# An antibody against a bacterial tetratricopeptide repeat protein

An arginine on one of the target's helices sits among charged side chains from the antibody's heavy chain. It belongs to a mostly helical site on a bacterial tetratricopeptide repeat protein, where acidic and basic residues mix with a few nonpolar ones.

Target sequence: MPSSDLTARMYFDQGQTAFTRGDYSGAEEYFKKAVEKDPQYHEAHRFLAESFEKQGFAHRARNAWERLHRITRDTAEQAEIKKRIDAL

Starting antibody Fv: VH: QVQLQQSGDDLVKPGASVKLSCKASGYTFTNYDMDWIKQRPGQGLEWIGRIYPYNGITYYNEIFKGKATLTVDISSSTAYIQLSSLSSEDSAVYFCARPDELDDVLAYWGQGTSVTVSS VL: DIQMTQSPASLSASVGETVTITCRTSGDGSDDLAWYQQKQGKSPQLLVYNVNELADGVPSRFSGSGSVTQYTLKISSLQPEDFGNYYCQHPSYDSGTFGGGTKVEIK

Predicted complex (target, then binder):
């Protein structure tokens, strides 16, 4: 679900633009801002974790996936996230 | 604007328990973890544990399991640490500190509460 | 569980000198470290996060560096207000292990 916060969505869109261009450090910065505006923004947390993975920051990626996991209520999604964590 | 106001210093007897408080203001209490740190006189910092107020999830340093219990009261934006079976080794300053959501670094600290355990 | 070994345990220096504090970690794949300053009688304050990023308001004479298992905090041109204790920390979602600390004293 997208955030109801317009500023968070703007940061997320900027992060996705950077991510698509392979600018994973820039993407990380924008996704952090999205999460700061809306700490429950599931998709922003997911892409933040993926941005860390793309940069080779396994520890930071694991932290970001765990933060997504603890706010996720859907059991199937929780299991998917755990698989991503275990693969790190 | 973020402020963490801790309860006053305590003098307690061995074997007793004490409950320390940390009242948060200037941010949405449920959006951020709260950490507790111990510092004995003239000693370094010792991480005790972390609580996530949104759903009460806790993480403990193994050496404090059974000694420390972390809780929150969301309605008053207050975090608590309860220390049980007090001994002289529990005499210390106890800090609450709020990690930043993304970096887990402790950007905001309370002023500390001194606990003195005396016979 | 990451273990942190900080050195030296204490040092004495004059105002204007450059000092270096080292933190060694025990774990593989650590990609994060923070530094804190604690002045006597005060709460700790964040100095450096993400290995080399200065926290807001921290003077540029502080710098962080390092990788893998060895990390360094450098204080260039030491000032009177820099005396106190310094701690490294490995931040994590479920822990926050601190190094043993370094006391910086005036010579």
């Amino acid at each position: 679900m997208p955030s109801s916060d317009l500023t968070a969505r703007m940061y997320f869109d900027q992060g996705q633009t950077a991510f698509t261009r392979g600018d994973y450090s820039g993407a990380e910065e924008y996704f952090k801002k999205a999460v700061e505006k809306d700490p429950q923004y599931h998709e922003a947390h997911r892409f933040l974790a993926e941005s860390f993975e793309k940069q080779g920051f396994a520890h930071r990626a694991r932290n970001a996936w765990e933060r997504l996991h603890r706010i996720t209520r859907d059991t199937a999604e929780q299991a998917e996230i755990k698989k991503r964590i275990d693969a790190l | 604007q973020v402020q963490l106001q801790q309860s006053g210093d305590d003098l307690v007897k061995p074997g007793a328990s004490v409950k320390l408080s940390c009242k948060a203001s200037g941010y949405t209490f449920t959006n951020y973890d709260m950490d507790w740190i111990k510092q004995r006189p003239g000693q370094g910092l010792e991480w005790i544990g972390r609580i996530y107020p949104y759903n009460g999830i806790t993480y403990y340093n193994e050496i404090f399991k059974g000694k420390a219990t972390l809780t929150v009261d969301i309605s008053s934006s207050t975090a608590y640490i309860q220390l049980s079976s007090l001994s002289s080794e529990d005499s210390a300053v106890y800090f609450c500190a709020r990690p930043d959501e993304l970096d887990d670094v402790l950007a905001y600290w309370g002023q500390g509460t001194s606990v003195t355990v005396s016979s | 569980d990451i273990q942190m070994t900080q050195s030296p345990a204490s040092l004495s220096a004059s105002v204007g000198e450059t000092v270096t504090i080292t933190c060694r970690t025990s774990g593989d794949g650590s990609d994060d470290l923070a530094w804190y300053q604690q002045k006597q009688g005060k709460s700790p304050q964040l100095l450096v996060y993400n290995v080399n990023e200065l926290a807001d308001g921290v003077p540029s004479r502080f710098s962080g560096s390092g990788s893998v298992t060895q990390y360094t905090l450098k204080i260039s041109s030491l000032q009177p207000e820099d005396f106190g204790n310094y701690y490294c920390q490995h931040p994590s979602y479920d822990s926050g292990t601190f190094g043993g600390g370094t006391k910086v004293e005036i010579k």

Every structure and every verdict here comes from prediction, with no affinity measured. Each mutant is compared with the parent, the best design so far. Numbering is sequential along each chain. Antibody residues are marked heavy or light, and all others belong to the target.

## The heavy-chain loops near Arg67 and Arg70

What does heavy Tyr52Ser + heavy Asp104Lys + light Gly29Ser do? Heavy Tyr52 rests against Arg70 and Ile71, heavy Asp104 forms a salt bridge with Arg67, and light Gly29 has no lasting contact. The result is a large predicted loss. Heavy Ser52 hydrogen-bonds to Arg70, while heavy Lys104 pairs with Glu66 but lies near the positive Arg70. Losing both the ring and the Arg67 bridge may be responsible, though no edit is isolated.

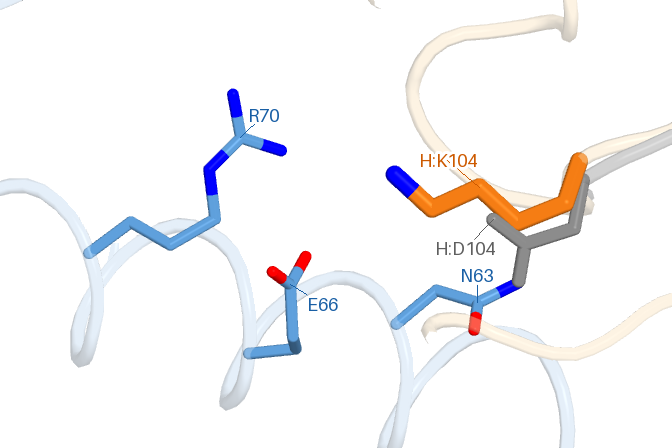
Heavy Asp104Lys near Asn63, Glu66 and Arg70, with the old binder laid onto the new pose, the old side chain gray, the new one orange and target residues blue. In every panel, a dashed line is a polar contact in that particular model; the text follows the consensus of the predictions, so the two can differ.

How does heavy Tyr52Phe alone fare, removing just the hydroxyl from the ring beside Arg70 and Ile71? The prediction hardly moves, and the parent stays. Phenylalanine still lies against Arg70, suggesting that the hydroxyl is dispensable here.

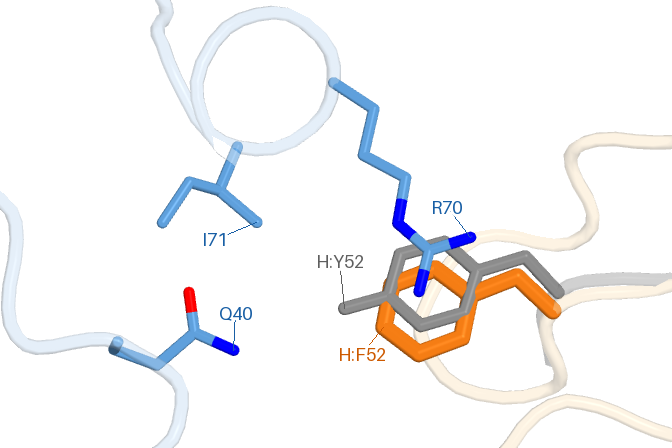
Heavy Tyr52Phe with Gln40, Arg70 and Ile71.

What about heavy Tyr54Phe, where the CDR-H2 tyrosine hydrogen-bonds to Arg73? The mutant is computed to be about equal and is not kept. The ring now touches Gln40, so the lost bond is probably either minor or compensated.

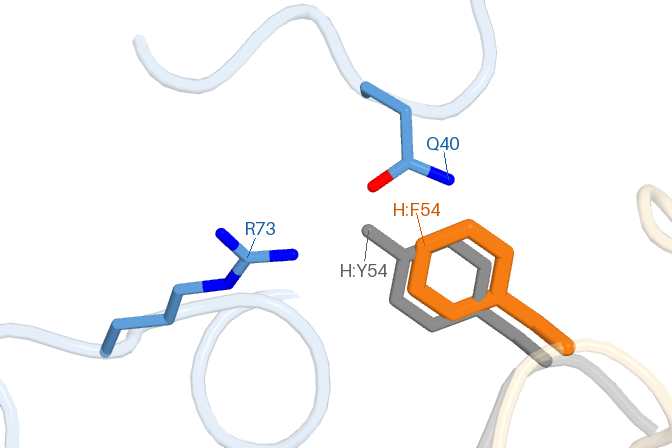
Heavy Tyr54Phe with Gln40 and Arg73.

## The His59 patch and the Lys32 helix

What follows from heavy Ile57Gln + light Asp31Phe + light His90Ser? Heavy Ile57 grazes Arg70, and light His90 hydrogen-bonds to His59. Light Asp31 bonds to the backbone of Ala58, His59 and Arg60 and forms a salt bridge with Arg60. The combination is predicted to destabilize the complex strongly. Light Phe31 merely leans on His59, light Ser90 loses contact, and heavy Gln57 stays marginal. A phenyl ring cannot replace a carboxylate's hydrogen bonds, a likely contributor among these edits.

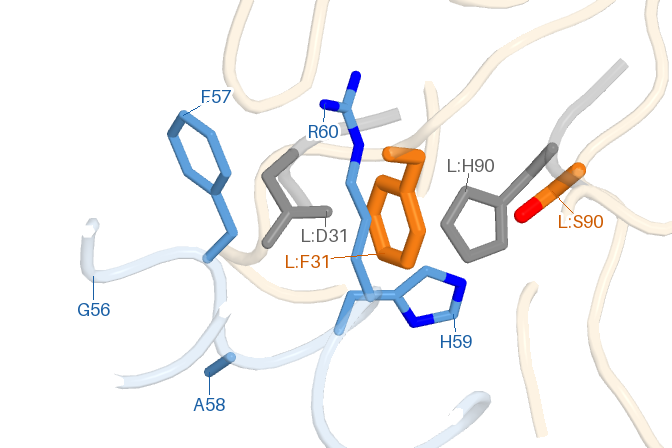
Light Asp31Phe + light His90Ser with the target stretch from Gly56 to Arg60.

What happens with heavy Leu102Val, in CDR-H3, where leucine lies against Lys32, Val35 and Glu36? It brings a predicted gain and becomes the parent. Valine touches Lys32 and Leu48. Its shorter, branched side chain may sit more comfortably against the helix while remaining nonpolar.

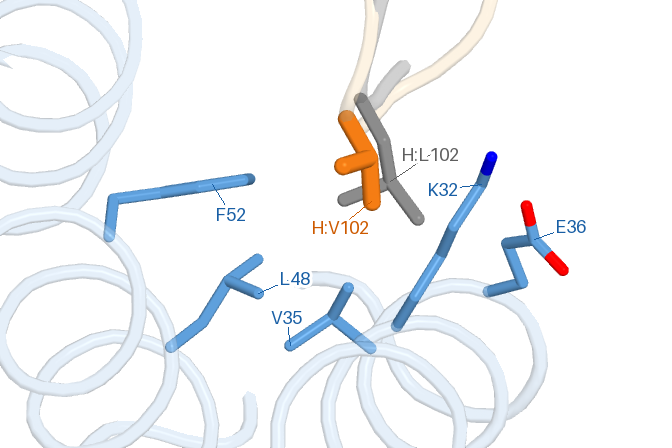
Heavy Leu102Val with Lys32, Val35, Glu36, Leu48 and Phe52.

How does the complex respond to heavy Asn31Ser, at a CDR-H1 residue touching Pro39? No real change is predicted, so asparagine stays. Serine keeps the contact, and either small polar residue seems adequate.

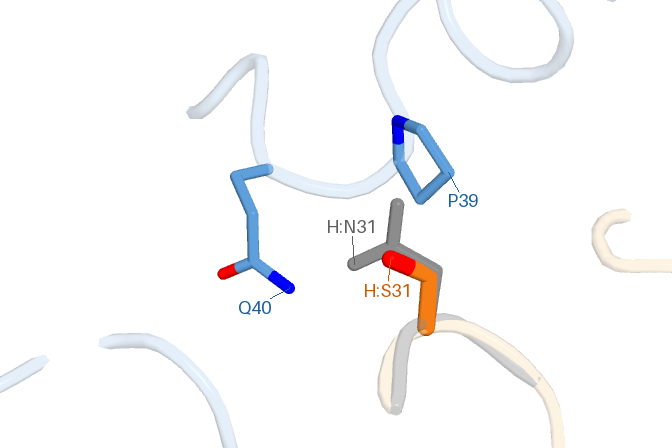
Heavy Asn31Ser with Pro39 and Gln40.

## The third loops and their neighbors

What is the effect of light Tyr93Glu? This CDR-L3 tyrosine lies against Asn63 and Glu66, bonding to the first through its backbone and also hydrogen-bonding to the second. The edit is computed to be unfavorable. Glutamate gains a salt bridge with Arg70 but sits close to Glu66. Repulsion and the missing ring probably outweigh the new pairing.

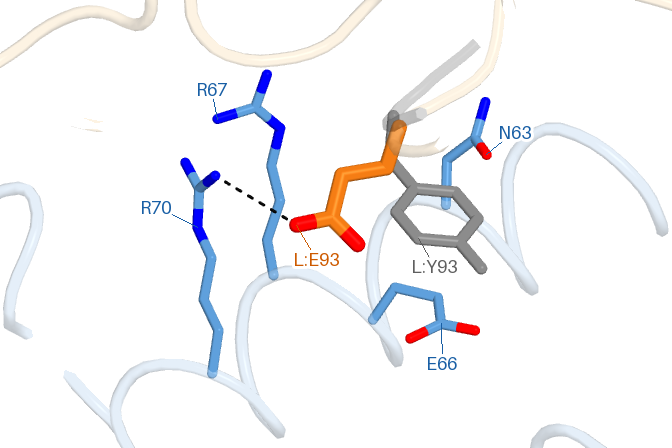
Light Tyr93Glu with Asn63, Glu66, Arg67 and Arg70.

Where does heavy Asp103Tyr + light Asp31Ile + light His90Asn lead? Heavy Asp103 pairs with Lys32, light Asp31 grips the backbone from Ala58 to Arg60, and light His90 bonds to His59. A large loss is predicted. Heavy Tyr103 hydrogen-bonds to Lys32 and light Asn90 to His59, but light Ile31 only brushes His59. The vanished aspartate network is again a suspect, although light His90 also changes in both mutants that remove it.

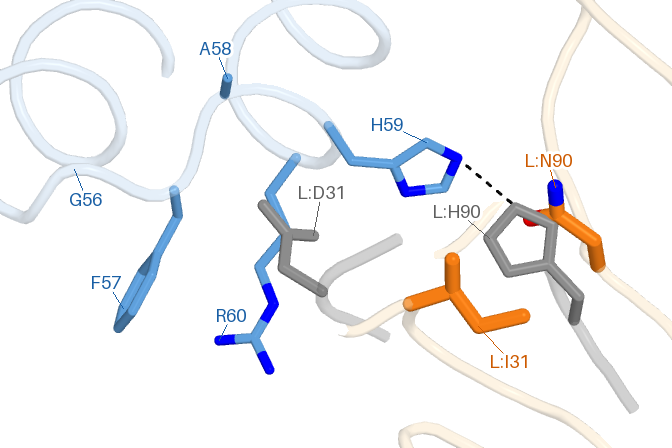
Light Asp31Ile + light His90Asn with the target stretch from Gly56 to Arg60.

What comes of heavy Arg50Asp, which reverses a positive charge lying near Arg67? It is predicted to destabilize the complex. The aspartate makes no stable target contact, and the contacts do not explain the loss. Arginine may help organize the antibody's own acidic loops.

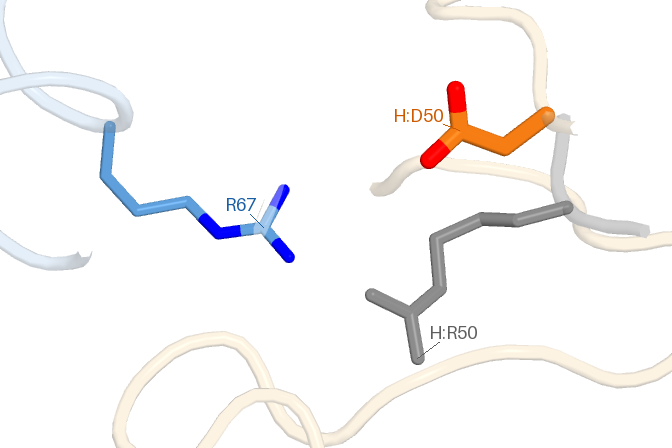
Heavy Arg50Asp with Arg67.

And light Asp94Thr, at a CDR-L3 position with no lasting target contact? This edit is computed to be favorable and joins the parent. Threonine touches Glu66, while heavy Tyr52, heavy Asn55 and heavy Ile57 gain contacts with Arg70 or Ile71. Removing a negative charge near Glu66 plausibly lets the surfaces settle together.

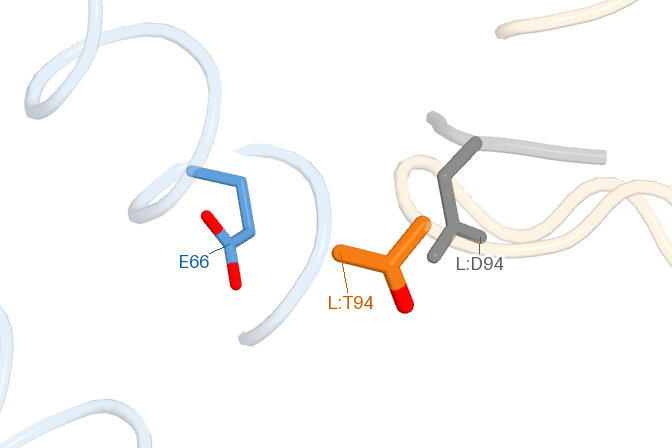
Light Asp94Thr with Glu66.

## Around the rim of the site

What does light Ser30Gly do, given that this CDR-L1 serine only skims His59? The outcome is a predicted loss. Glycine skims His59 too, so local contacts offer little explanation. Extra loop flexibility may be the cost, and farther away heavy Val102 loses touch with Val35 and Glu36.

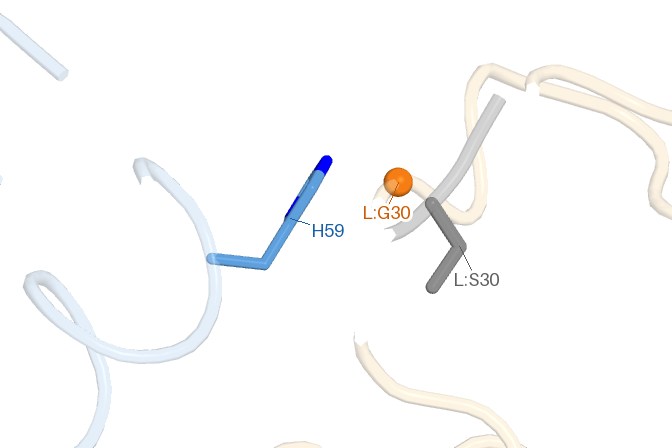
Light Ser30Gly with His59.

How does heavy Asn55Arg fare, where asparagine hydrogen-bonds to the backbone of Arg70? The computed result is essentially level, and the parent is unchanged. Arginine reaches the backbone of Thr72 as well, but the cost of ordering a long side chain may cancel the benefit.

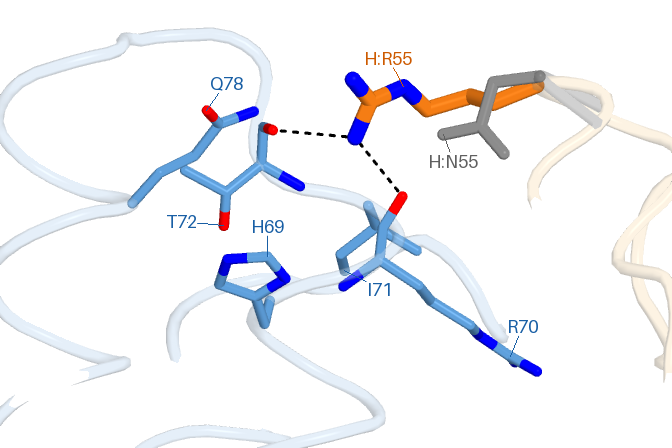
Heavy Asn55Arg with His69, Arg70, Ile71, Thr72 and Gln78.

What if heavy Val102Leu restores the original residue? In this parent, valine touches Lys32, Val35 and Glu36, and its backbone bonds to Arg67. The reversal is computed to be unfavorable. Leucine keeps Lys32 and Glu36 but loses Val35 and the backbone bond. Both directions of the swap thus favor valine, probably for its compact shape.

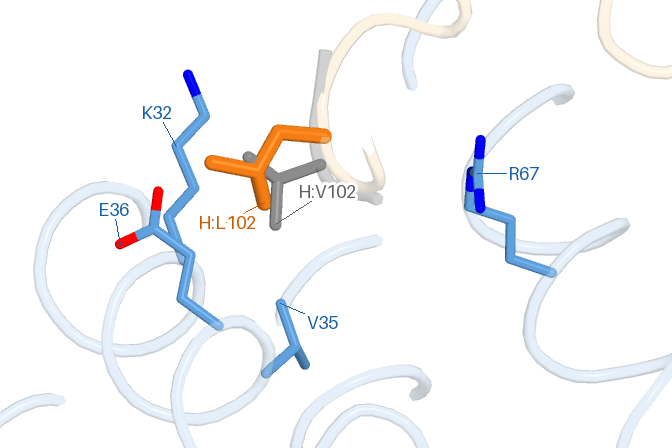
Heavy Val102Leu with Lys32, Val35, Glu36 and Arg67.

## Residues facing the target's arginines

What happens when heavy Asp33Pro replaces the CDR-H1 residue that forms a salt bridge with Arg70? The predicted loss is large. Proline makes no lasting contact, and heavy Tyr52 and heavy Asn55 lose contacts too. The acid probably anchors this region, though proline may also distort the backbone.

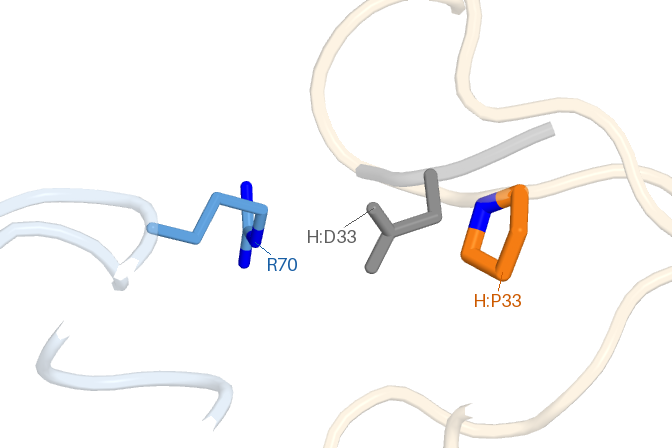
Heavy Asp33Pro with Arg70.

What results from heavy Asn55Arg + heavy Glu101Val + light Asp32Val? Heavy Asn55 bonds to the Arg70 backbone. Heavy Glu101 touches Val35 and Pro39 and pairs with Arg70, while light Asp32 pairs with Arg60. Together the edits are predicted to stabilize the complex, and all enter the parent.

Heavy Val101 lies against Val35, Glu36 and Pro39, keeping a backbone bond to Arg67. Light Val32 touches His59 and Arg60, and heavy Arg55 reaches Thr72 and Arg73. Arg70 and Arg60 each keep another acidic partner, so nonpolar contact may be worth more than the surrendered bridges. Heavy Asn55Arg alone makes little difference, which points toward the valines or the combination, but neither valine is tested separately.

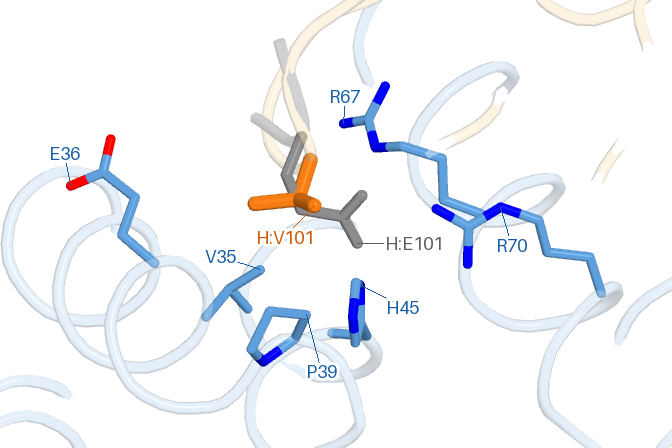
Heavy Glu101Val with Val35, Glu36, Pro39, His45, Arg67 and Arg70.

How does heavy Asp33Leu + heavy Val102Pro + light Tyr93Arg compare? Heavy Asp33 pairs with Arg70, heavy Val102 touches Lys32, Val35 and Glu36, and light Tyr93 spans Asn63, Glu66, Arg67 and Arg70. The mutant is computed to be strongly unfavorable. Heavy Leu33 touches Arg70 without a charge to offer, heavy Pro102 loses Val35, and light Arg93 contacts only Glu66, through a salt bridge. Each could contribute, since other single edits at all these positions also bring predicted losses.

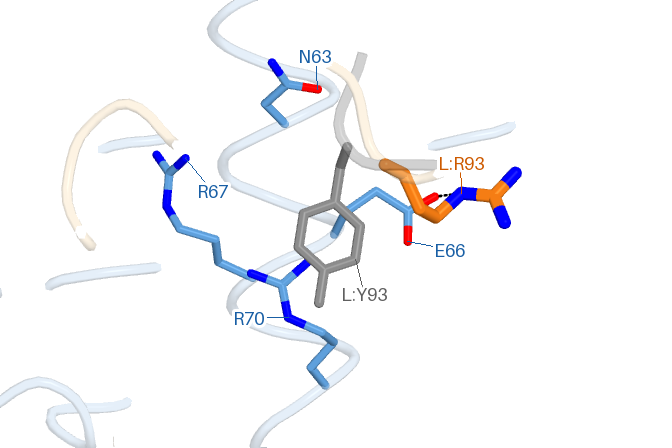
Light Tyr93Arg with Asn63, Glu66, Arg67 and Arg70.

## The assembled interface

The best design carries heavy Asn55Arg + heavy Glu101Val + heavy Leu102Val + light Asp32Val + light Asp94Thr. It shows a large predicted gain over the start, and its interface is modelled with confidence.

Final antibody Fv: VH: QVQLQQSGDDLVKPGASVKLSCKASGYTFTNYDMDWIKQRPGQGLEWIGRIYPYRGITYYNEIFKGKATLTVDISSSTAYIQLSSLSSEDSAVYFCARPDVVDDVLAYWGQGTSVTVSS VL: DIQMTQSPASLSASVGETVTITCRTSGDGSDVLAWYQQKQGKSPQLLVYNVNELADGVPSRFSGSGSVTQYTLKISSLQPEDFGNYYCQHPSYTSGTFGGGTKVEIK

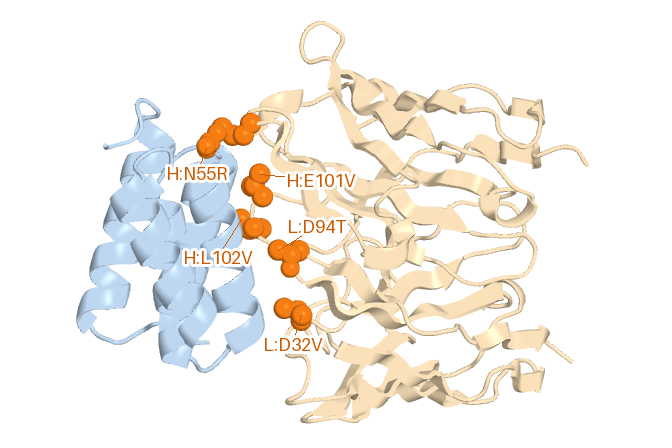
The whole final complex, with the target pale blue, the binder pale orange and side chains that differ from the start shown as orange spheres.

The predictions favor an acid at heavy 33 for Arg70, tyrosine at light 93 along Asn63 to Arg70, and valine at heavy 102 against Lys32, Val35 and Glu36. Evidence from combined edits also supports light Asp31 and light His90 at the His59 patch, heavy Asp104 facing Arg67, and valines at heavy 101 and light 32. Threonine is preferred to aspartate at light 94, beside Glu66. Heavy 52 and 54 accept either tyrosine or phenylalanine, and heavy 31 and 55 tolerate the polar alternatives tried.

The predictions argue against acids near Glu66, proline at heavy 33, glycine at light 30 and charge reversal at heavy 50. They also caution against judging by charge pairing alone: this target appears to want a few well-placed acids for its arginines, with close-fitting nonpolar and aromatic side chains between them.